# A nanobody at the surface of a Knr4/Smi1-like protein

The starting design was a 122-residue nanobody that sat with its CDR2 against a Knr4/Smi1-like domain-containing protein from Enterobacteriaceae. All structures and outcomes here were predicted by computer, not measured in a lab.

Target: MQHIIVDSEIGLTQEDFVELEKKFNWKFPKTFKEFYLNNNGGELADEYADNDFLLSGFIPFKYGSAPIERTYKDLVDDFPELKDFVPFADDQGGNCFLISMRKKDYGKVYIWLMDEKELAFVIDSFDALINEIE

Starting nanobody: EVQLQASGGGLVQAGGSLRLSCAASGSLSRFTTYAWYRQSPGKERELVAKSMKRIIIYADSVKGRFTISNDAAKNTVDLQMNSLKPEDTAVYYCNAETGGRRNRGGEPIDVWGQGTQVTVSS

Backbone model:
Amino acid sequence: MQHIIVDSEIGLTQEDFVELEKKFNWKFPKTFKEFYLNNNGGELADEYADNDFLLSGFIPFKYGSAPIERTYKDLVDDFPELKDFVPFADDQGGNCFLISMRKKDYGKVYIWLMDEKELAFVIDSFDALINEIE
Amino acid sequence: EVQLQASGGGLVQAGGSLRLSCAASGSLSRFTTYAWYRQSPGKERELVAKSMKRIIIYADSVKGRFTISNDAAKNTVDLQMNSLKPEDTAVYYCNAETGGRRNRGGEPIDVWGQGTQVTVSS
């Protein structure tokens, strides 16, 4: 896992996650939290650039120029219908991968197409996404 | 250099089928994203179908009726159109885009084909 991610931001603590979840009323799947505790964002290494999702990198929490918290606020300001989705990654075309906080499809992964302004289903879980990249 | 040419359009009655084909003059191996768009007179171009490797998207108006596919043997990107309706009448354009990095002055190279007219009569 760590060898597929380069240039991670400063690491998160368990306490950071507790604060983030409380502040935004988010509850992330265990595998999502474990991934981010080990790798706070970063880019895919070059040998994984030709992955099946065209995923280019993961957005960090708390740190960096555009952390998830800011990306979420900006996205929801423009598109209120996305309020129950959390952005966590980008594709090579500038689109945004989201994880659902909705009760009906909790933890499912979607992509927001920035130019078309459309939401599309990608895969059943964050864990499934990571396993398909490897 | 790659050039795209869309074909397969024509006149068809409602409920009919057409298969559009987008032929490439060069190798498509560097291209990771393929799309079909359409444009009716007086309207803006709209997405019909897009293939981004594992992720395939269809406009709501065509979902379940249209299928995008890649035929490596013919070096084409195809759009199978079933259960056609008069509102599907448009000029259809194909597009392909490389998987290049966009964020460092290296833009993805995208290529557009000439359109092909689809007319669906009632």

Numbering runs sequentially along each chain, with no antibody scheme. Binder I55 packed against target F53, F97, I111 and V122, and binder I57 against target L113 and A120. Around this hydrophobic center, binder K50, K53, R54 and R101 formed salt bridges with target E116, D50, E132 and D46, respectively. Each design was made from, and compared with, the best so far, called the incumbent.

## Binder position 54 and the flanking loops

The first design combined Y to W at position 34 with R to K at position 54. Computationally, it bound comparably to the incumbent, which stayed. Neither aromatic at 34, in CDR1, made steady target contact. Lysine kept arginine's backbone hydrogen bond to target D52, packing on D52 and F53, and salt bridge to E132, as suits a like-charged substitute. Binder R101 lost its bridge to target D46.

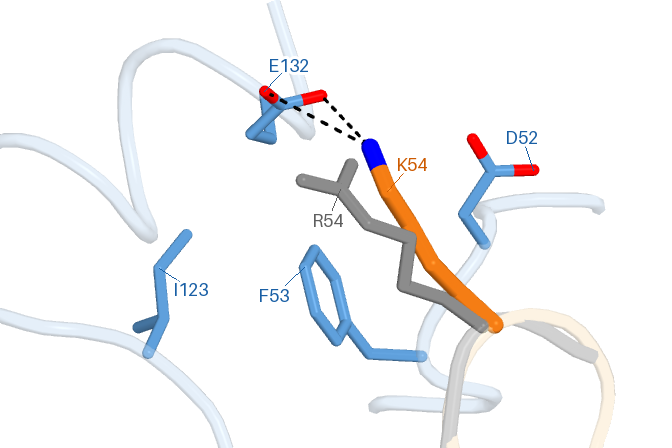
R to K at position 54, with the old side chain gray, the new one orange, and target D52, F53, I123 and E132 blue. The close-ups each come from a single predicted structure, whose polar contacts are dashed; the text goes by what most predictions agree on, which may be fewer bonds.

For R to H at position 54 with R to K at position 102, the computed result was far weaker binding. No reliable pose emerged, so there were no new contacts to inspect. Binder R102, in CDR3, had only grazed target Q92, G93 and G94, making the histidine at the more engaged position the likelier culprit.

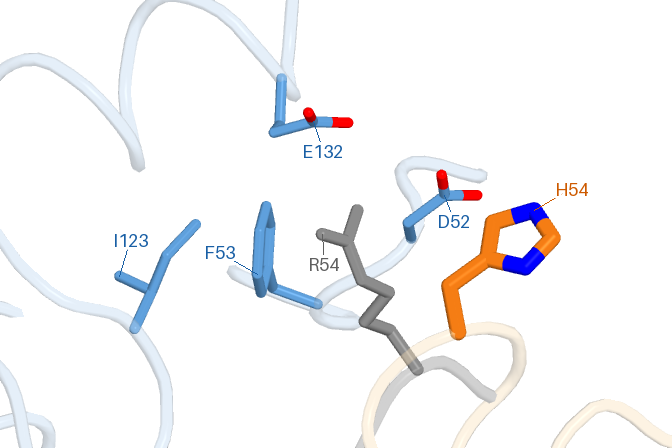
R to H at position 54, with target D52, F53, I123 and E132.

With E to G at position 97 and R to G at position 102, the nanobody was predicted to bind about as before, and the incumbent stayed. Neither glycine held a target contact, but the old CDR3 side chains had offered little. Binder G100 gained a backbone hydrogen bond to target Q92 while binder R101 lost target D46, possibly an even trade.

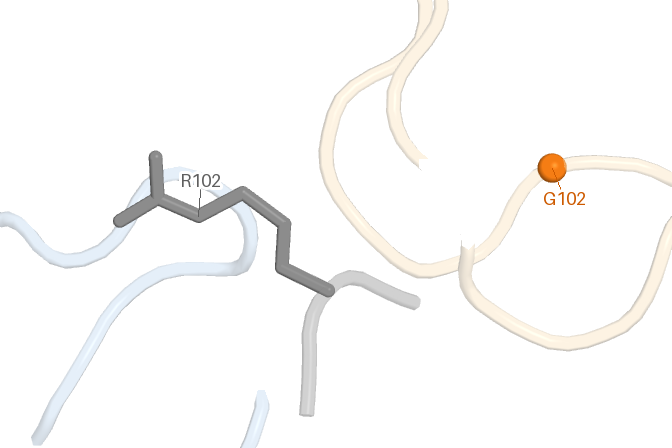
R to G at position 102, with the old binder laid onto the new pose and no target residue close enough to draw.

## The target's strands and the loops facing CDR3

Pairing Y to W at position 34 with I to F at position 57 enhanced predicted affinity, and this design became the incumbent. Binder W34 still had no steady partner. In CDR2, F57 retained isoleucine's contacts with target L113 and A120 and also reached E118. The broader ring plausibly covered these strands better, although it was not tested alone.

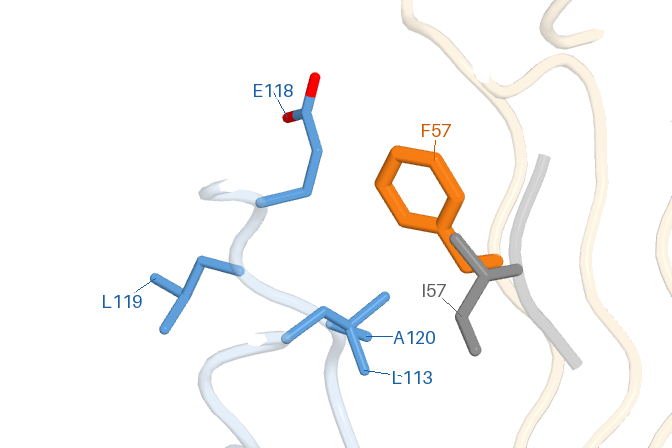
I to F at position 57, with target L113, E118, L119 and A120.

The design carrying R to K at position 54 and G to L at position 99 bound more favorably in the model, and both replacements were carried forward. Binder K54 kept arginine's contacts and added a salt bridge to target D52. Where glycine had merely brushed target Q92, leucine packed against L54, Q92 and G93. Since K54 had appeared earlier without a gain, extra burial by CDR3 seemed the likelier explanation.

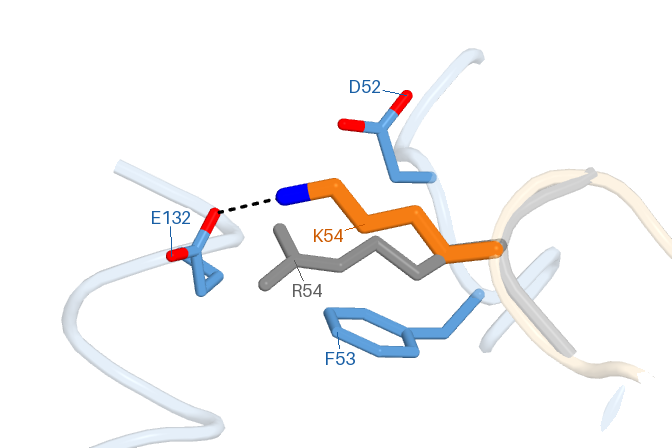
R to K at position 54, with target D52, F53 and E132.

For R to G at position 101 with N to Q at position 103, computed binding was essentially unaltered, and neither was kept. Packing against target A49 passed from binder position 101 to the previously idle 103, and binder R104 gained a salt bridge to target D50. This stretch of CDR3 seemed able to redistribute its contacts.

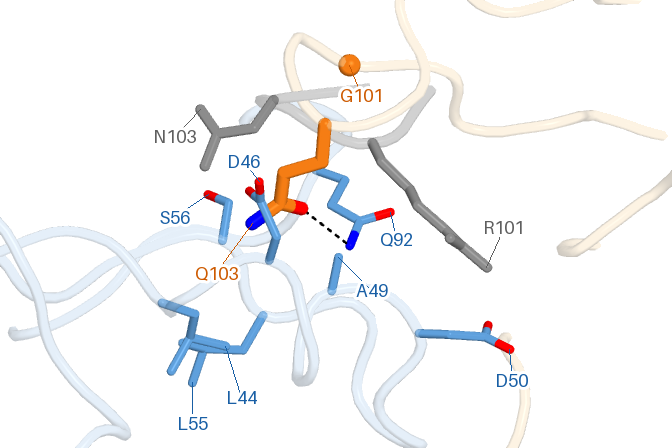
R to G at position 101 and N to Q at position 103, with target residues including D46, A49 and D50.

## CDR2 and the hydrophobic center

With K to Q at position 54 and F to T at position 57, the nanobody was predicted to bind far more loosely and could not be placed with confidence. Glutamine lacked the charge that had paired with target D52 and E132, and threonine offered much less surface to target L113, E118 and A120. Their effects could not be separated.

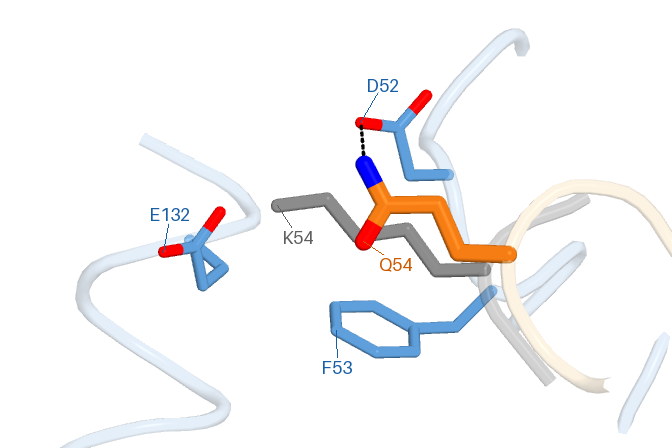
K to Q at position 54, with target D52, F53 and E132.

Combining K to A at position 50 with F to Y at position 57 sharply reduced predicted affinity. Alanine gave up the salt bridge to target E116, whereas tyrosine preserved the ring's packing and added a hydrogen bond to target E118. The missing bridge was the more obvious suspect, though a cost from the hydroxyl remained possible.

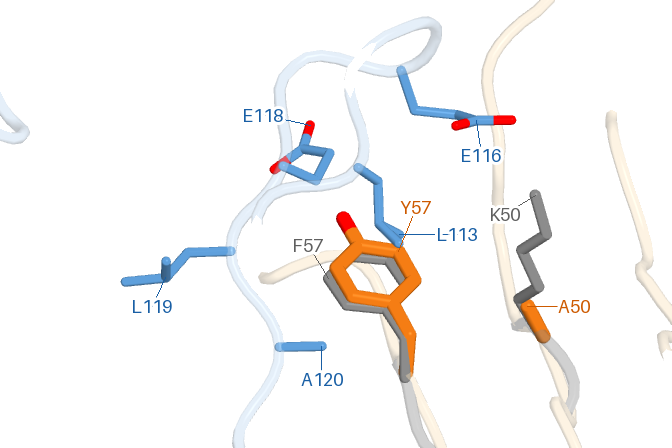
K to A at position 50 and F to Y at position 57, with target L113, E116, E118, L119 and A120.

Computationally, the design with F to I at position 57 and L to R at position 99 bound much less favorably than the incumbent. Isoleucine lost contact with target E118, and arginine only skimmed target L54, Q92, G93 and N95. Both positions gave up packing, and extra positive charge apparently could not compensate, even on this acidic target.

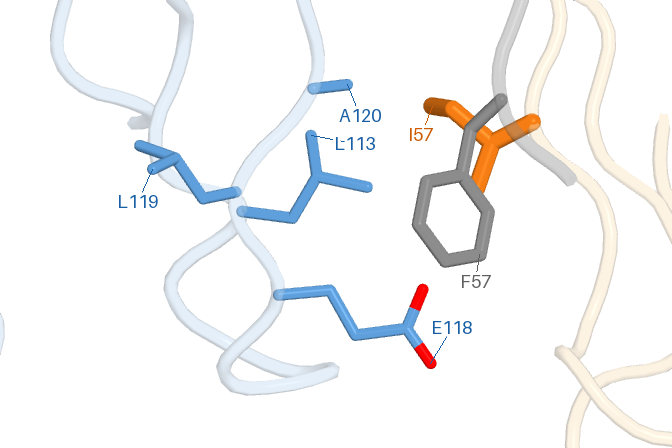
F to I at position 57, with target L113, E118, L119 and A120.

For I to F at position 55 with R to H at position 101, the prediction was far weaker binding, with no trustworthy pose. Binder R101 had rested on target A49, but an earlier design had lost that arginine harmlessly. Perhaps the ring was too bulky for isoleucine's pocket among target F53, F97, I111 and V122.

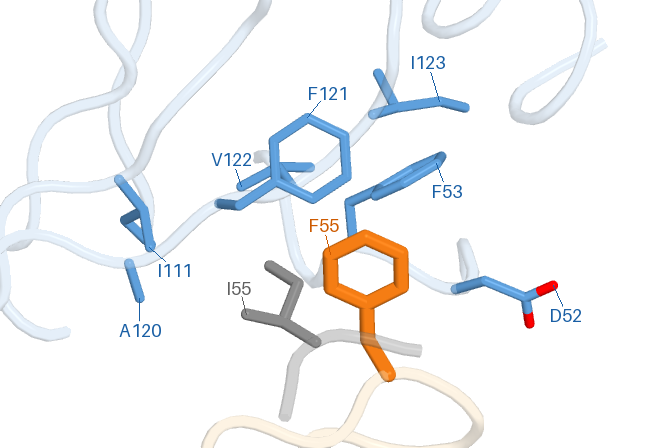
I to F at position 55, with target residues including F53, I111 and V122.

With K to A at position 54 and R to Q at position 102, modelled binding remained about the same, so the incumbent stayed. Alanine lost the salt bridges to target D52 and E132 but kept the backbone hydrogen bond and packing. Glutamine gave up arginine's bridge to target E43 and just brushed D50. These charges looked dispensable, so charge loss alone was a poor explanation for the earlier results with binder H54 and Q54.

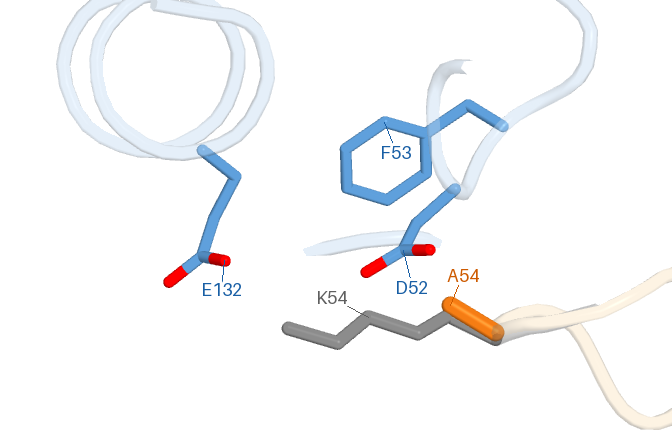
K to A at position 54, with target D52, F53 and E132.

Together, I to K at position 55 and R to N at position 102 greatly reduced predicted affinity. Lysine kept isoleucine's packing partners, adding a hydrogen bond to the backbone of target F53 and a salt bridge to D91. Asparagine lost target E43, and binder Y37 lost its hydrogen bond to target E116. Burying a charge among hydrophobic residues probably cost more than the new polar contacts repaid.

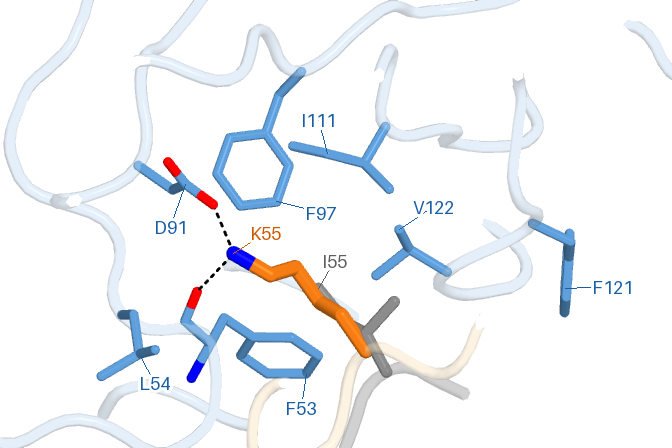
I to K at position 55, with target residues including F53, D91, F97, I111 and V122.

## CDR1 and the acidic rim

The design carrying F to M at position 31 and E to G at position 97 was computed to bind more favorably and became the incumbent. Neither position, in CDR1 and CDR3 respectively, had steady target contact before or after. Binder M52 shifted from target L113 to L54, but the contacts did not explain the gain.

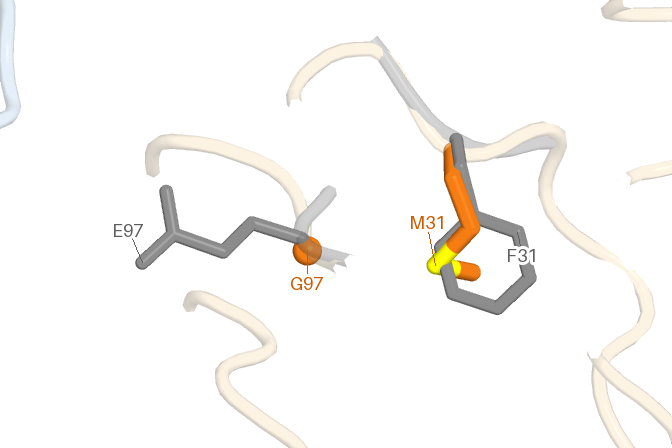
F to M at position 31 and E to G at position 97, with no target residue close enough to draw.

For F to K at position 57 with G to K at position 100, computed binding was far weaker. Binder K57 kept the ring's partners, adding a salt bridge to target E118 and a hydrogen bond to the backbone of L119. Binder K100, like glycine, made only glancing contact near target Q92. Meanwhile, binder Y37 and L47 lost target E116, and binder M52 returned to target L113. The new polar contacts apparently could not replace the aromatic surface and framework contacts.

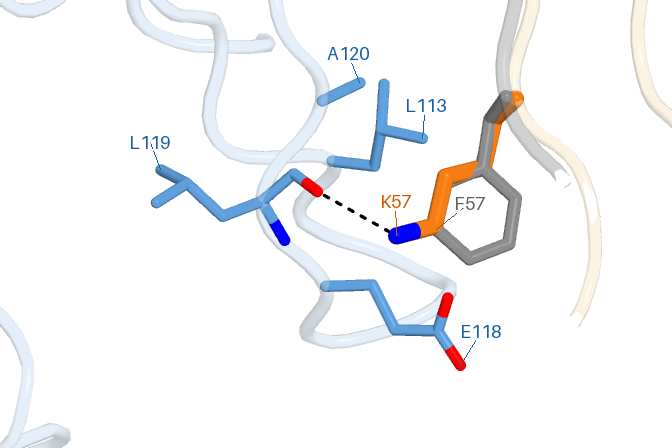
F to K at position 57, with target L113, E118, L119 and A120.

With K to R at position 54 and R to D at position 102, the nanobody was expected to bind more loosely. Binder R54 bridged to target E132 but no longer to D52, and binder D102 lost arginine's contacts with target E43 and Q92. Because glycine and glutamine had been tolerated at 102, repulsion from the acidic surface was a plausible cause.

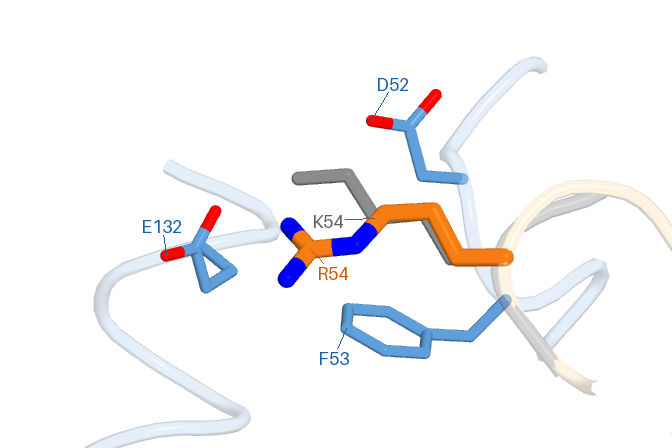
K to R at position 54, with target D52, F53 and E132.

## The whole interface

The best design carried F to M at position 31, Y to W at 34, R to K at 54, I to F at 57, E to G at 97 and G to L at 99. It was predicted to bind far better than the start, with a confidently modelled interface.

Final nanobody: EVQLQASGGGLVQAGGSLRLSCAASGSLSRMTTWAWYRQSPGKERELVAKSMKKIIFYADSVKGRFTISNDAAKNTVDLQMNSLKPEDTAVYYCNAGTLGRRNRGGEPIDVWGQGTQVTVSS

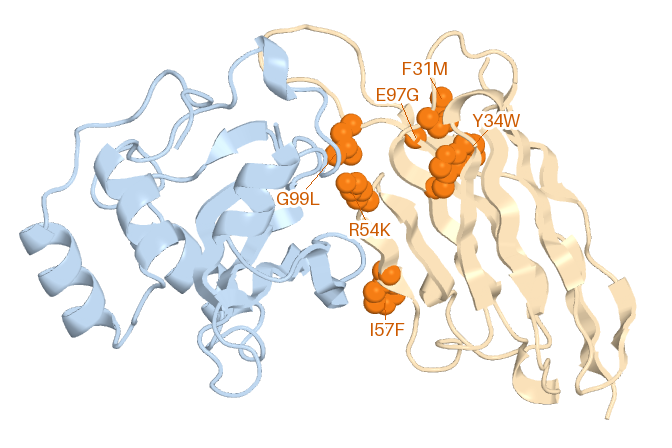
The final complex, with the target pale blue, the binder pale orange and side chains that differ from the start as orange spheres.

Although replacements always came in pairs, the predictions favored a hydrophobic core on the binder: isoleucine at 55 in the pocket, phenylalanine at 57 across the strands, and leucine at 99 against target L54 and Q92. They also favored keeping binder K50, Y37 and L47 around target E116. Binder position 54 accepted arginine, lysine or alanine, each preserving the backbone hydrogen bond, and positions 101 to 103 tolerated several neutral residues. The predictions argued against extra bulk or charge at 55, smaller or charged residues at 57, arginine at 99, removing the lysine at 50 and, more tentatively, histidine at 54 or an acid at 102.